The target is an HxlR family transcriptional regulator from Mucilaginibacter.

Target sequence: MGMINVNGKVQEATCLQERAAMLDTFEALAGKWKLPILRYLSNRPDEQNTFKKIQRELGAISAKVLTQELKDLETNKLITRTVLPTKPVMVAYRVTQHGLTVIPLTDQIVQWGLNHRTELR

Starting nanobody (VHH): QVQLVESGGSLVQPGGSLRLSCAASGRTSSILEVGWFRQAPGKEREFVAAIYWAVPITNYADSAKGRFTLSRDNTKNTVYLQMNSLKPDDTAVYYCAARRRASGNIRGQEGLYWGQGTQVTVSS

This is the structural model for those sequences.
Amino acid sequence: MGMINVNGKVQEATCLQERAAMLDTFEALAGKWKLPILRYLSNRPDEQNTFKKIQRELGAISAKVLTQELKDLETNKLITRTVLPTKPVMVAYRVTQHGLTVIPLTDQIVQWGLNHRTELR
Amino acid sequence: QVQLVESGGSLVQPGGSLRLSCAASGRTSSILEVGWFRQAPGKEREFVAAIYWAVPITNYADSAKGRFTLSRDNTKNTVYLQMNSLKPDDTAVYYCAARRRASGNIRGQEGLYWGQGTQVTVSS
Repeated sequence: MGMINVNGKVQEATCLQERAAMLDTFEALAGKWKLPILRYLSNRPDEQNTFKKIQRELGAISAKVLTQELKDLETNKLITRTVLPTKPVMVAYRVTQHGLTVIPLTDQIVQWGLNHRTELR
Repeated sequence: QVQLVESGGSLVQPGGSLRLSCAASGRTSSILEVGWFRQAPGKEREFVAAIYWAVPITNYADSAKGRFTLSRDNTKNTVYLQMNSLKPDDTAVYYCAARRRASGNIRGQEGLYWGQGTQVTVSS
């Protein structure tokens, strides 16, 4: 049962509130690539993660899809886009503190996927 | 990169309490998760508890549940392990470890950055 803060009081969420929260989650995180991008960036905190680098290292993602996924992640405040003071100018992407709160969820999703793969042998 | 220093280990009597600290320095903003582990003489190092850095989600080994509490002080980049109702079986070197990468595994002890350890001895 999920917990919700109403006027400073923590209480159990209703079924409708839980469904709405799940739909909000999917709005922010759904799609094939958003969670893999967050894990990619979280795995490389000390690197300059440019668009081309991300696309190349993820592999099978098109530039069109990557552009939209990065835009959505930025809109939901899960990553930042920074213009670097370099010559030539570079743009780098980083996970925000809010984006890092998704990592526990991605850990569970990975474990479920590995177990599911085993079940489908 | 990241350095971890444990402190607070000492000799305590059965039933006593002890608070261990793990102070992180260096590039701490990239830490994803911190765990505590322990190794008794002649035994393998075992998981005790872990806490996520960005959100205080905790996980405890069965041997720690109800007796140990893990917390984080965001202003000091420090994780605390409060140990209550200590038993002789809790005697061990306690290590903290940090997971800095999504590919790391706290419970599997993979891809972690380790402290040097602090000795806890529970004996009358």

All structures and outcomes here were computed rather than measured, with each effect judged by comparing predicted interfaces.

The first variant combined S29D in CDR1 with S103K in CDR3 and was predicted to improve binding greatly. The binder's Ser29 had only grazed target Gln97 and Leu100, whereas Asp29 formed a salt bridge with target Arg94 and a backbone hydrogen bond to Gln97. Lys103 kept the backbone hydrogen bond to target Asn43 but lost the one from the serine side chain. The new charge pair seems the likelier source of the gain, though neither change was tested alone. This variant became the reference, the design on which further changes were built and judged.

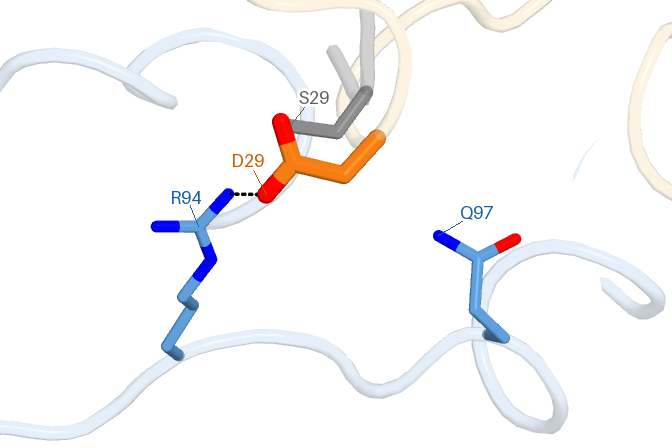
S29D beside target Arg94 and Gln97, with the old side chain in gray, the new one in orange and target residues in blue. Here and below, any dashes link polar atoms that lie close in one sampled model; the discussion ignores those that don't recur across predictions.

With D29P and A54M, computed binding went down sharply. Pro29, which has neither a charge nor a backbone NH, gave up the links to target Arg94 and Gln97. In CDR2, Met54 lay against target Gln97 and Leu100, where alanine had met Leu100 and Thr101. Packing elsewhere on target Ser42, Asn43 and Pro45 was also lost. Removing the aspartate plausibly did much of the damage, and the reference stayed as it was.

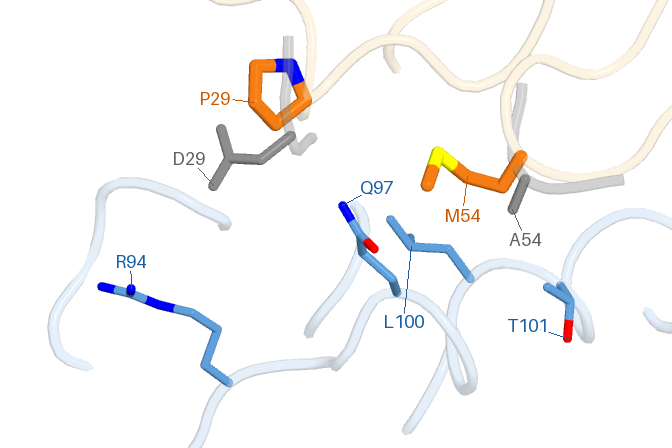
D29P and A54M near target Arg94, Gln97, Leu100 and Thr101.

The pair L32F and Y52N was predicted to weaken binding severely. In the reference, binder Leu32 rested on target Leu100 and Ile103, while Tyr52 covered target Pro104 and hydrogen-bonded to Asp107. The variant could not be placed reliably, so its contacts are unknown. Phenylalanine may have crowded the helix, or asparagine may have been too short to replace the tyrosine.

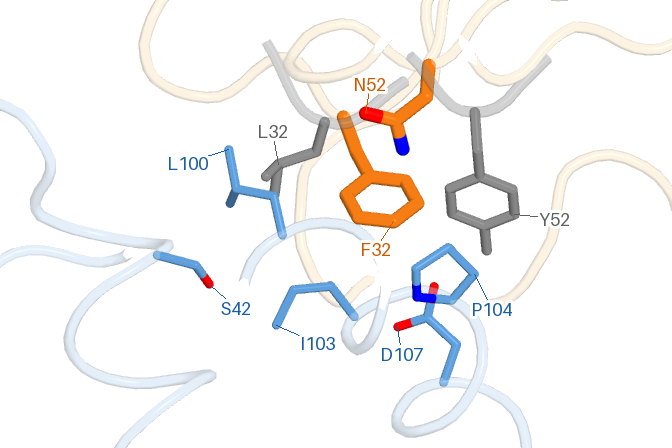
L32F and Y52N with target Leu100, Ile103, Pro104 and Asp107.

A102N, made alone, was expected to hurt a great deal. The binder's Ala102 had nestled against target Arg39, Ser42 and Asn43, with its backbone hydrogen-bonded to Arg39. No trustworthy pose emerged with asparagine. One reading is that this snug spot could not satisfy a polar amide's need for hydrogen-bond partners.

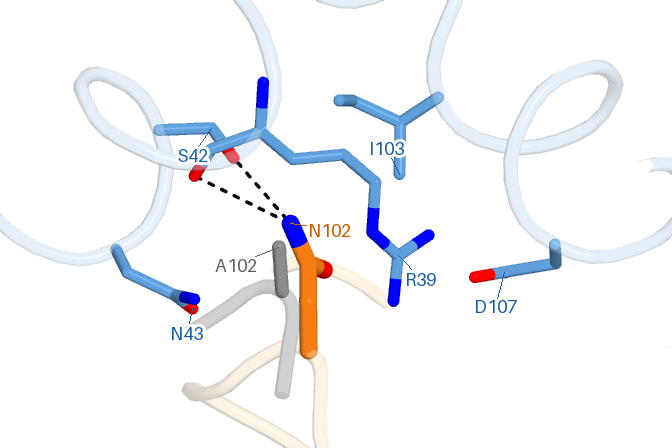
A102N among target Arg39, Ser42, Asn43, Ile103 and Asp107.

Next came R27I, R99H and K103Q, together predicted to diminish binding markedly. The binder's Arg27 and Arg99 had formed salt bridges with target Asp46 and Asp107, respectively, and Lys103 had held target Asn43 through its backbone. Both arginines also sat near positive target residues, but any relief from repulsion was apparently outweighed. The new arrangement was too uncertain to say more.

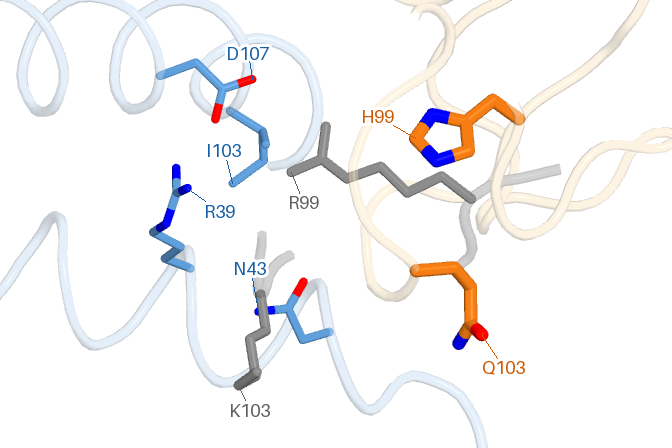
R99H and K103Q near target Arg39, Asn43, Ile103 and Asp107.

Computed binding fell steeply with L32R and G104S, and no dependable complex was obtained. Arginine put a charge where the binder's leucine had met the hydrophobic target residues Leu100 and Ile103, which is usually costly. Binder Gly104 had only brushed target Arg39 and Asp107, but its flexibility may have mattered to CDR3.

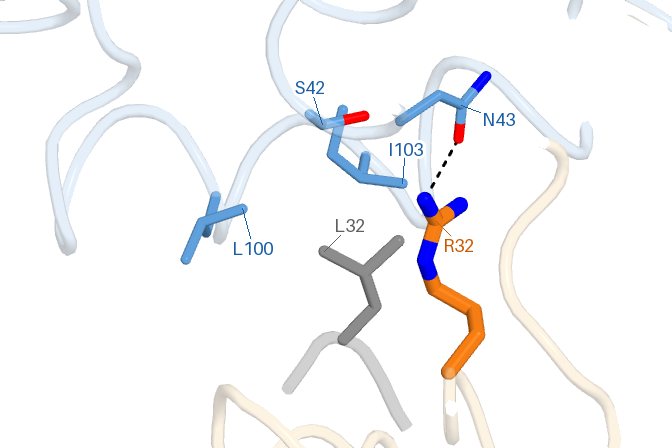
L32R beside target Ser42, Asn43, Leu100 and Ile103.

R99T with A102L was predicted to impair binding heavily. Threonine could not reproduce the salt bridge from binder Arg99 to target Asp107, and leucine needed more room than Ala102 had occupied beside target Arg39, Ser42 and Asn43. Either could explain the result, since the binding mode was left unresolved.

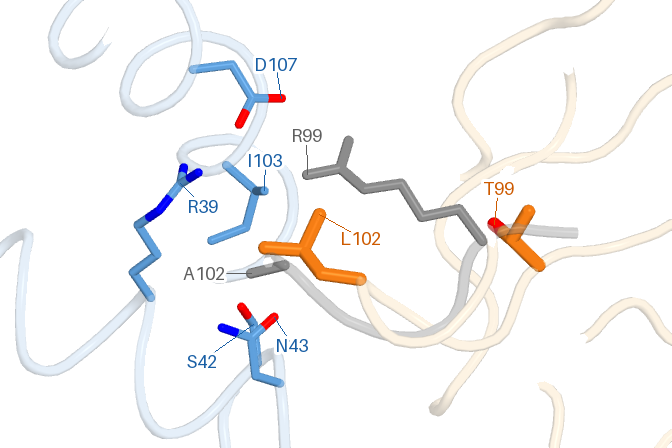
R99T and A102L with target Arg39, Ser42, Asn43 and Asp107.

A variant carrying R99K, R100W and A102L was expected to hurt badly, and it too lacked a credible pose. Lysine preserved the charge facing target Asp107, but tryptophan removed the binder arginine at 100 that had paired with target Asp46. Leu102 was shared with the previous variant, making it a suspect without establishing it as the cause.

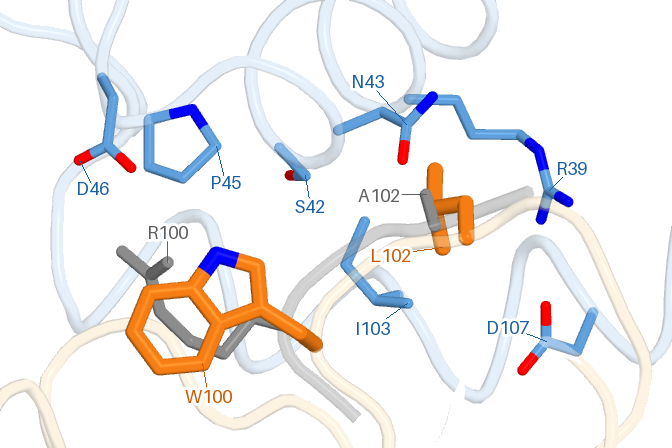
R100W and A102L near target Arg39, Ser42, Asn43, Pro45 and Asp46.

S30H, made alone, was predicted to strengthen binding. The binder's Ser30 had simply touched target Pro45. His30 kept that contact, packed against target Ser42 and hydrogen-bonded to its backbone, while binder Gly104 gained a backbone hydrogen bond to target Arg39. The imidazole ring probably spanned a gap that serine was too small to fill. His30 joined Asp29 and Lys103 in the reference.

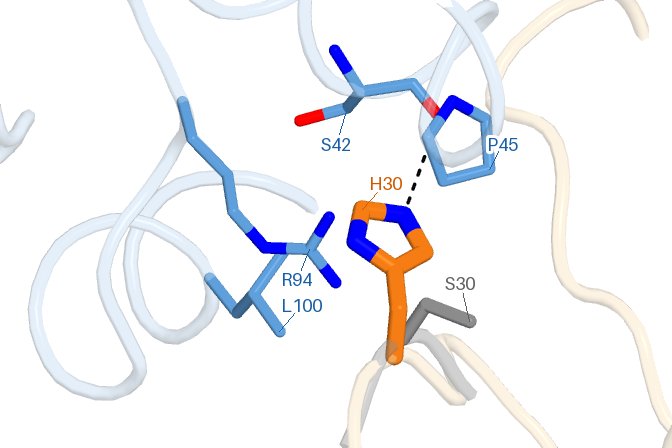
S30H beside target Ser42, Pro45, Arg94 and Leu100.

When A102P and G104Y were introduced, computed binding dropped far below the new reference. The backbone of binder Ala102 had been hydrogen-bonding to target Arg39, Ser42 and Asn43, and that of Gly104 to Arg39. The variant had no reliable placement. Stiffening the loop while swapping its glycine for a large ring may have prevented that close approach.

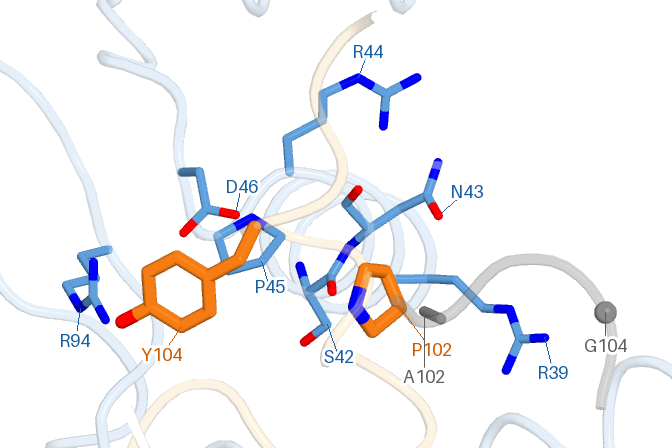
A102P and G104Y laid onto the earlier design's pose, near target Arg39, Ser42, Asn43 and Asp46.

L32I plus A54L left computed binding essentially unchanged. Binder Ile32 touched target Ile103 just as leucine had, and Leu54 added target Gln97 to the alanine's contacts with Leu100 and Thr101. Binder Val55 took over from Ile57 against target Pro104, while Ala102 lost its backbone bond to target Ser42 and its packing on Asn43. Gains and losses seemed to cancel, and the changes were not kept.

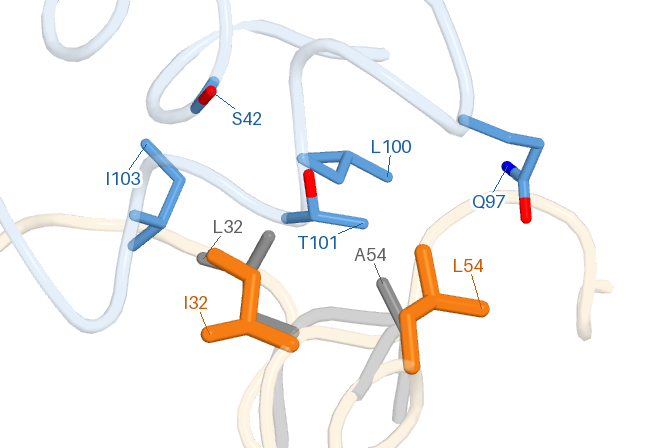
L32I and A54L with target Gln97, Leu100, Thr101 and Ile103.

The combination of L32I, R101Q and A102P was predicted to make little difference to binding. Ile32 stayed on target Ile103, and Gln101 retained the arginine's packing on target Asn43 while adding a hydrogen bond to its backbone. Pro102 lost the alanine's backbone hydrogen bonds but extended its packing to Ile103. Elsewhere in the binder, Lys103 settled against Asn43, while Ile57 and Gly104 lost contacts. The reference was retained, but proline was evidently tolerable at 102, which pointed to G104Y as the likelier problem in the earlier pair.

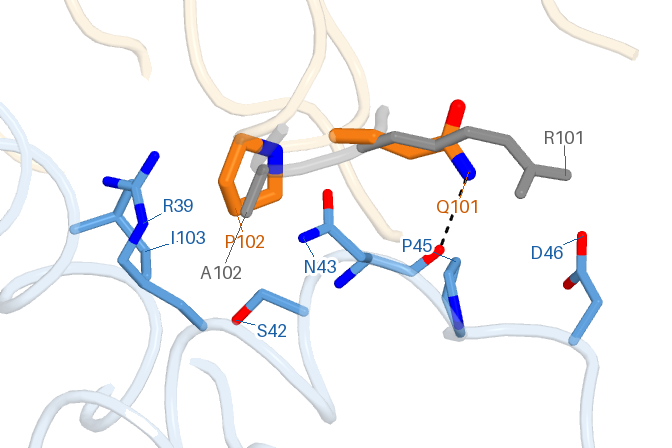
R101Q and A102P among target Arg39, Ser42, Asn43, Pro45 and Ile103.

Together, V55S, R100L and G104P were predicted to weaken binding drastically. Binder Val55 had leaned on target Thr101, Arg100 had paired with target Asp46, and the Gly104 backbone had bonded to target Arg39. The replacements removed a hydrophobic side chain, a charge and a flexible backbone at once, and without a believable pose the blame could not be divided.

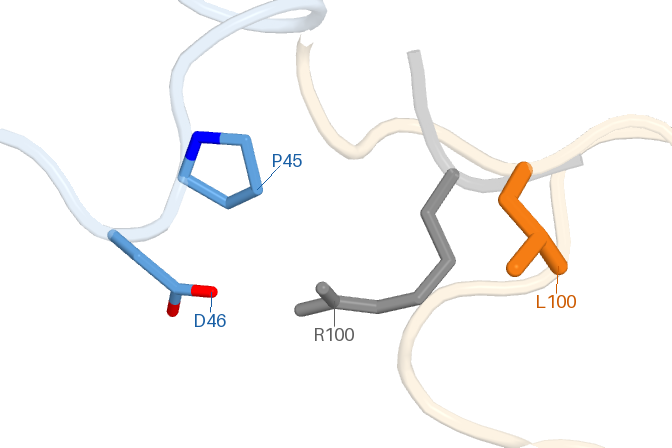
R100L beside target Pro45 and Asp46.

L32G and R100N sent computed binding down a long way, leaving the geometry of the complex uncertain. Glycine had no side chain to replace the leucine on target Ile103, and neutral asparagine could not maintain the salt bridge to target Asp46. Both losses may have contributed.

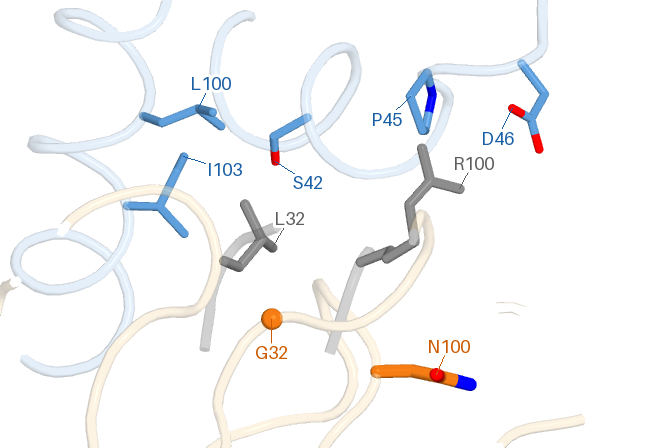
L32G and R100N near target Pro45, Asp46, Leu100 and Ile103.

The combination of L32I, R101L and A102P was predicted to boost binding. Ile32 preserved the contact with target Ile103, and Leu101 packed on target Pro45 as well as the Asn43 that arginine had touched. Pro102 lay against target Arg39, Ser42, Asn43 and Ile103, keeping a backbone hydrogen bond only to Arg39. Binder Lys103 gained packing on Asn43, and Gly104 lost its bond to Arg39. This variant differed from the neutral Gln101 version only at 101, so leucine earned the credit in this background, probably through its nonpolar contact with Pro45. All three changes were kept.

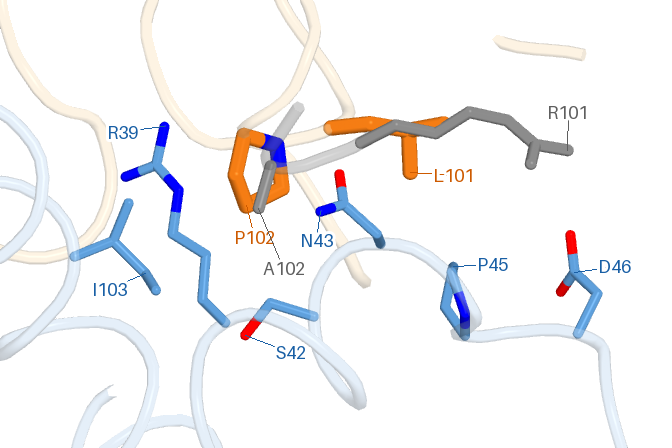
R101L and A102P among target Arg39, Ser42, Asn43, Pro45 and Ile103.

That variant was the best overall. It carried S29D, S30H, L32I, R101L, A102P and S103K, had a confidently modelled interface, and was predicted to bind far better than the starting nanobody.

Final sequence: QVQLVESGGSLVQPGGSLRLSCAASGRTDHIIEVGWFRQAPGKEREFVAAIYWAVPITNYADSAKGRFTLSRDNTKNTVYLQMNSLKPDDTAVYYCAARRLPKGNIRGQEGLYWGQGTQVTVSS

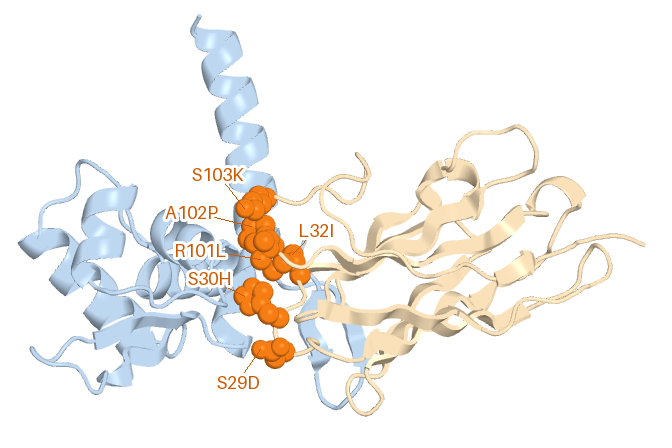
The whole final complex, with the target in pale blue, the binder in pale orange and side chains that differ from the start as orange spheres.

For this target, the predictions favor a binder that covers the helix surface at Leu100, Thr101, Ile103 and Pro104 while fitting closely along the stretch from Arg39 to Asp46. In CDR1, that means aspartate at 29 beside target Gln97 (its salt bridge to Arg94 was not seen in the final model), histidine at 30 against target Ser42 and Pro45, and leucine or isoleucine at 32. In CDR2, Tyr52 meets target Pro104 and Asp107, supported by aliphatic residues at 54, 55 and 57. In CDR3, the preference is for leucine at 101 and a compact alanine or proline at 102, with the backbone at 103 bonded to target Asn43.

The predictions also favor keeping the binder's Gly104 and its arginines at 27, 99 and 100, which faced target Asp46 and Asp107, although Arg100 was no longer among the final contacts. Asparagine at 102 is the clearest thing to avoid. Leucine at 102, proline at 29, loss of Tyr52, and an aromatic, charged or absent side chain at 32 also look unfavorable, but like the arginine and glycine replacements, these were only seen alongside other changes.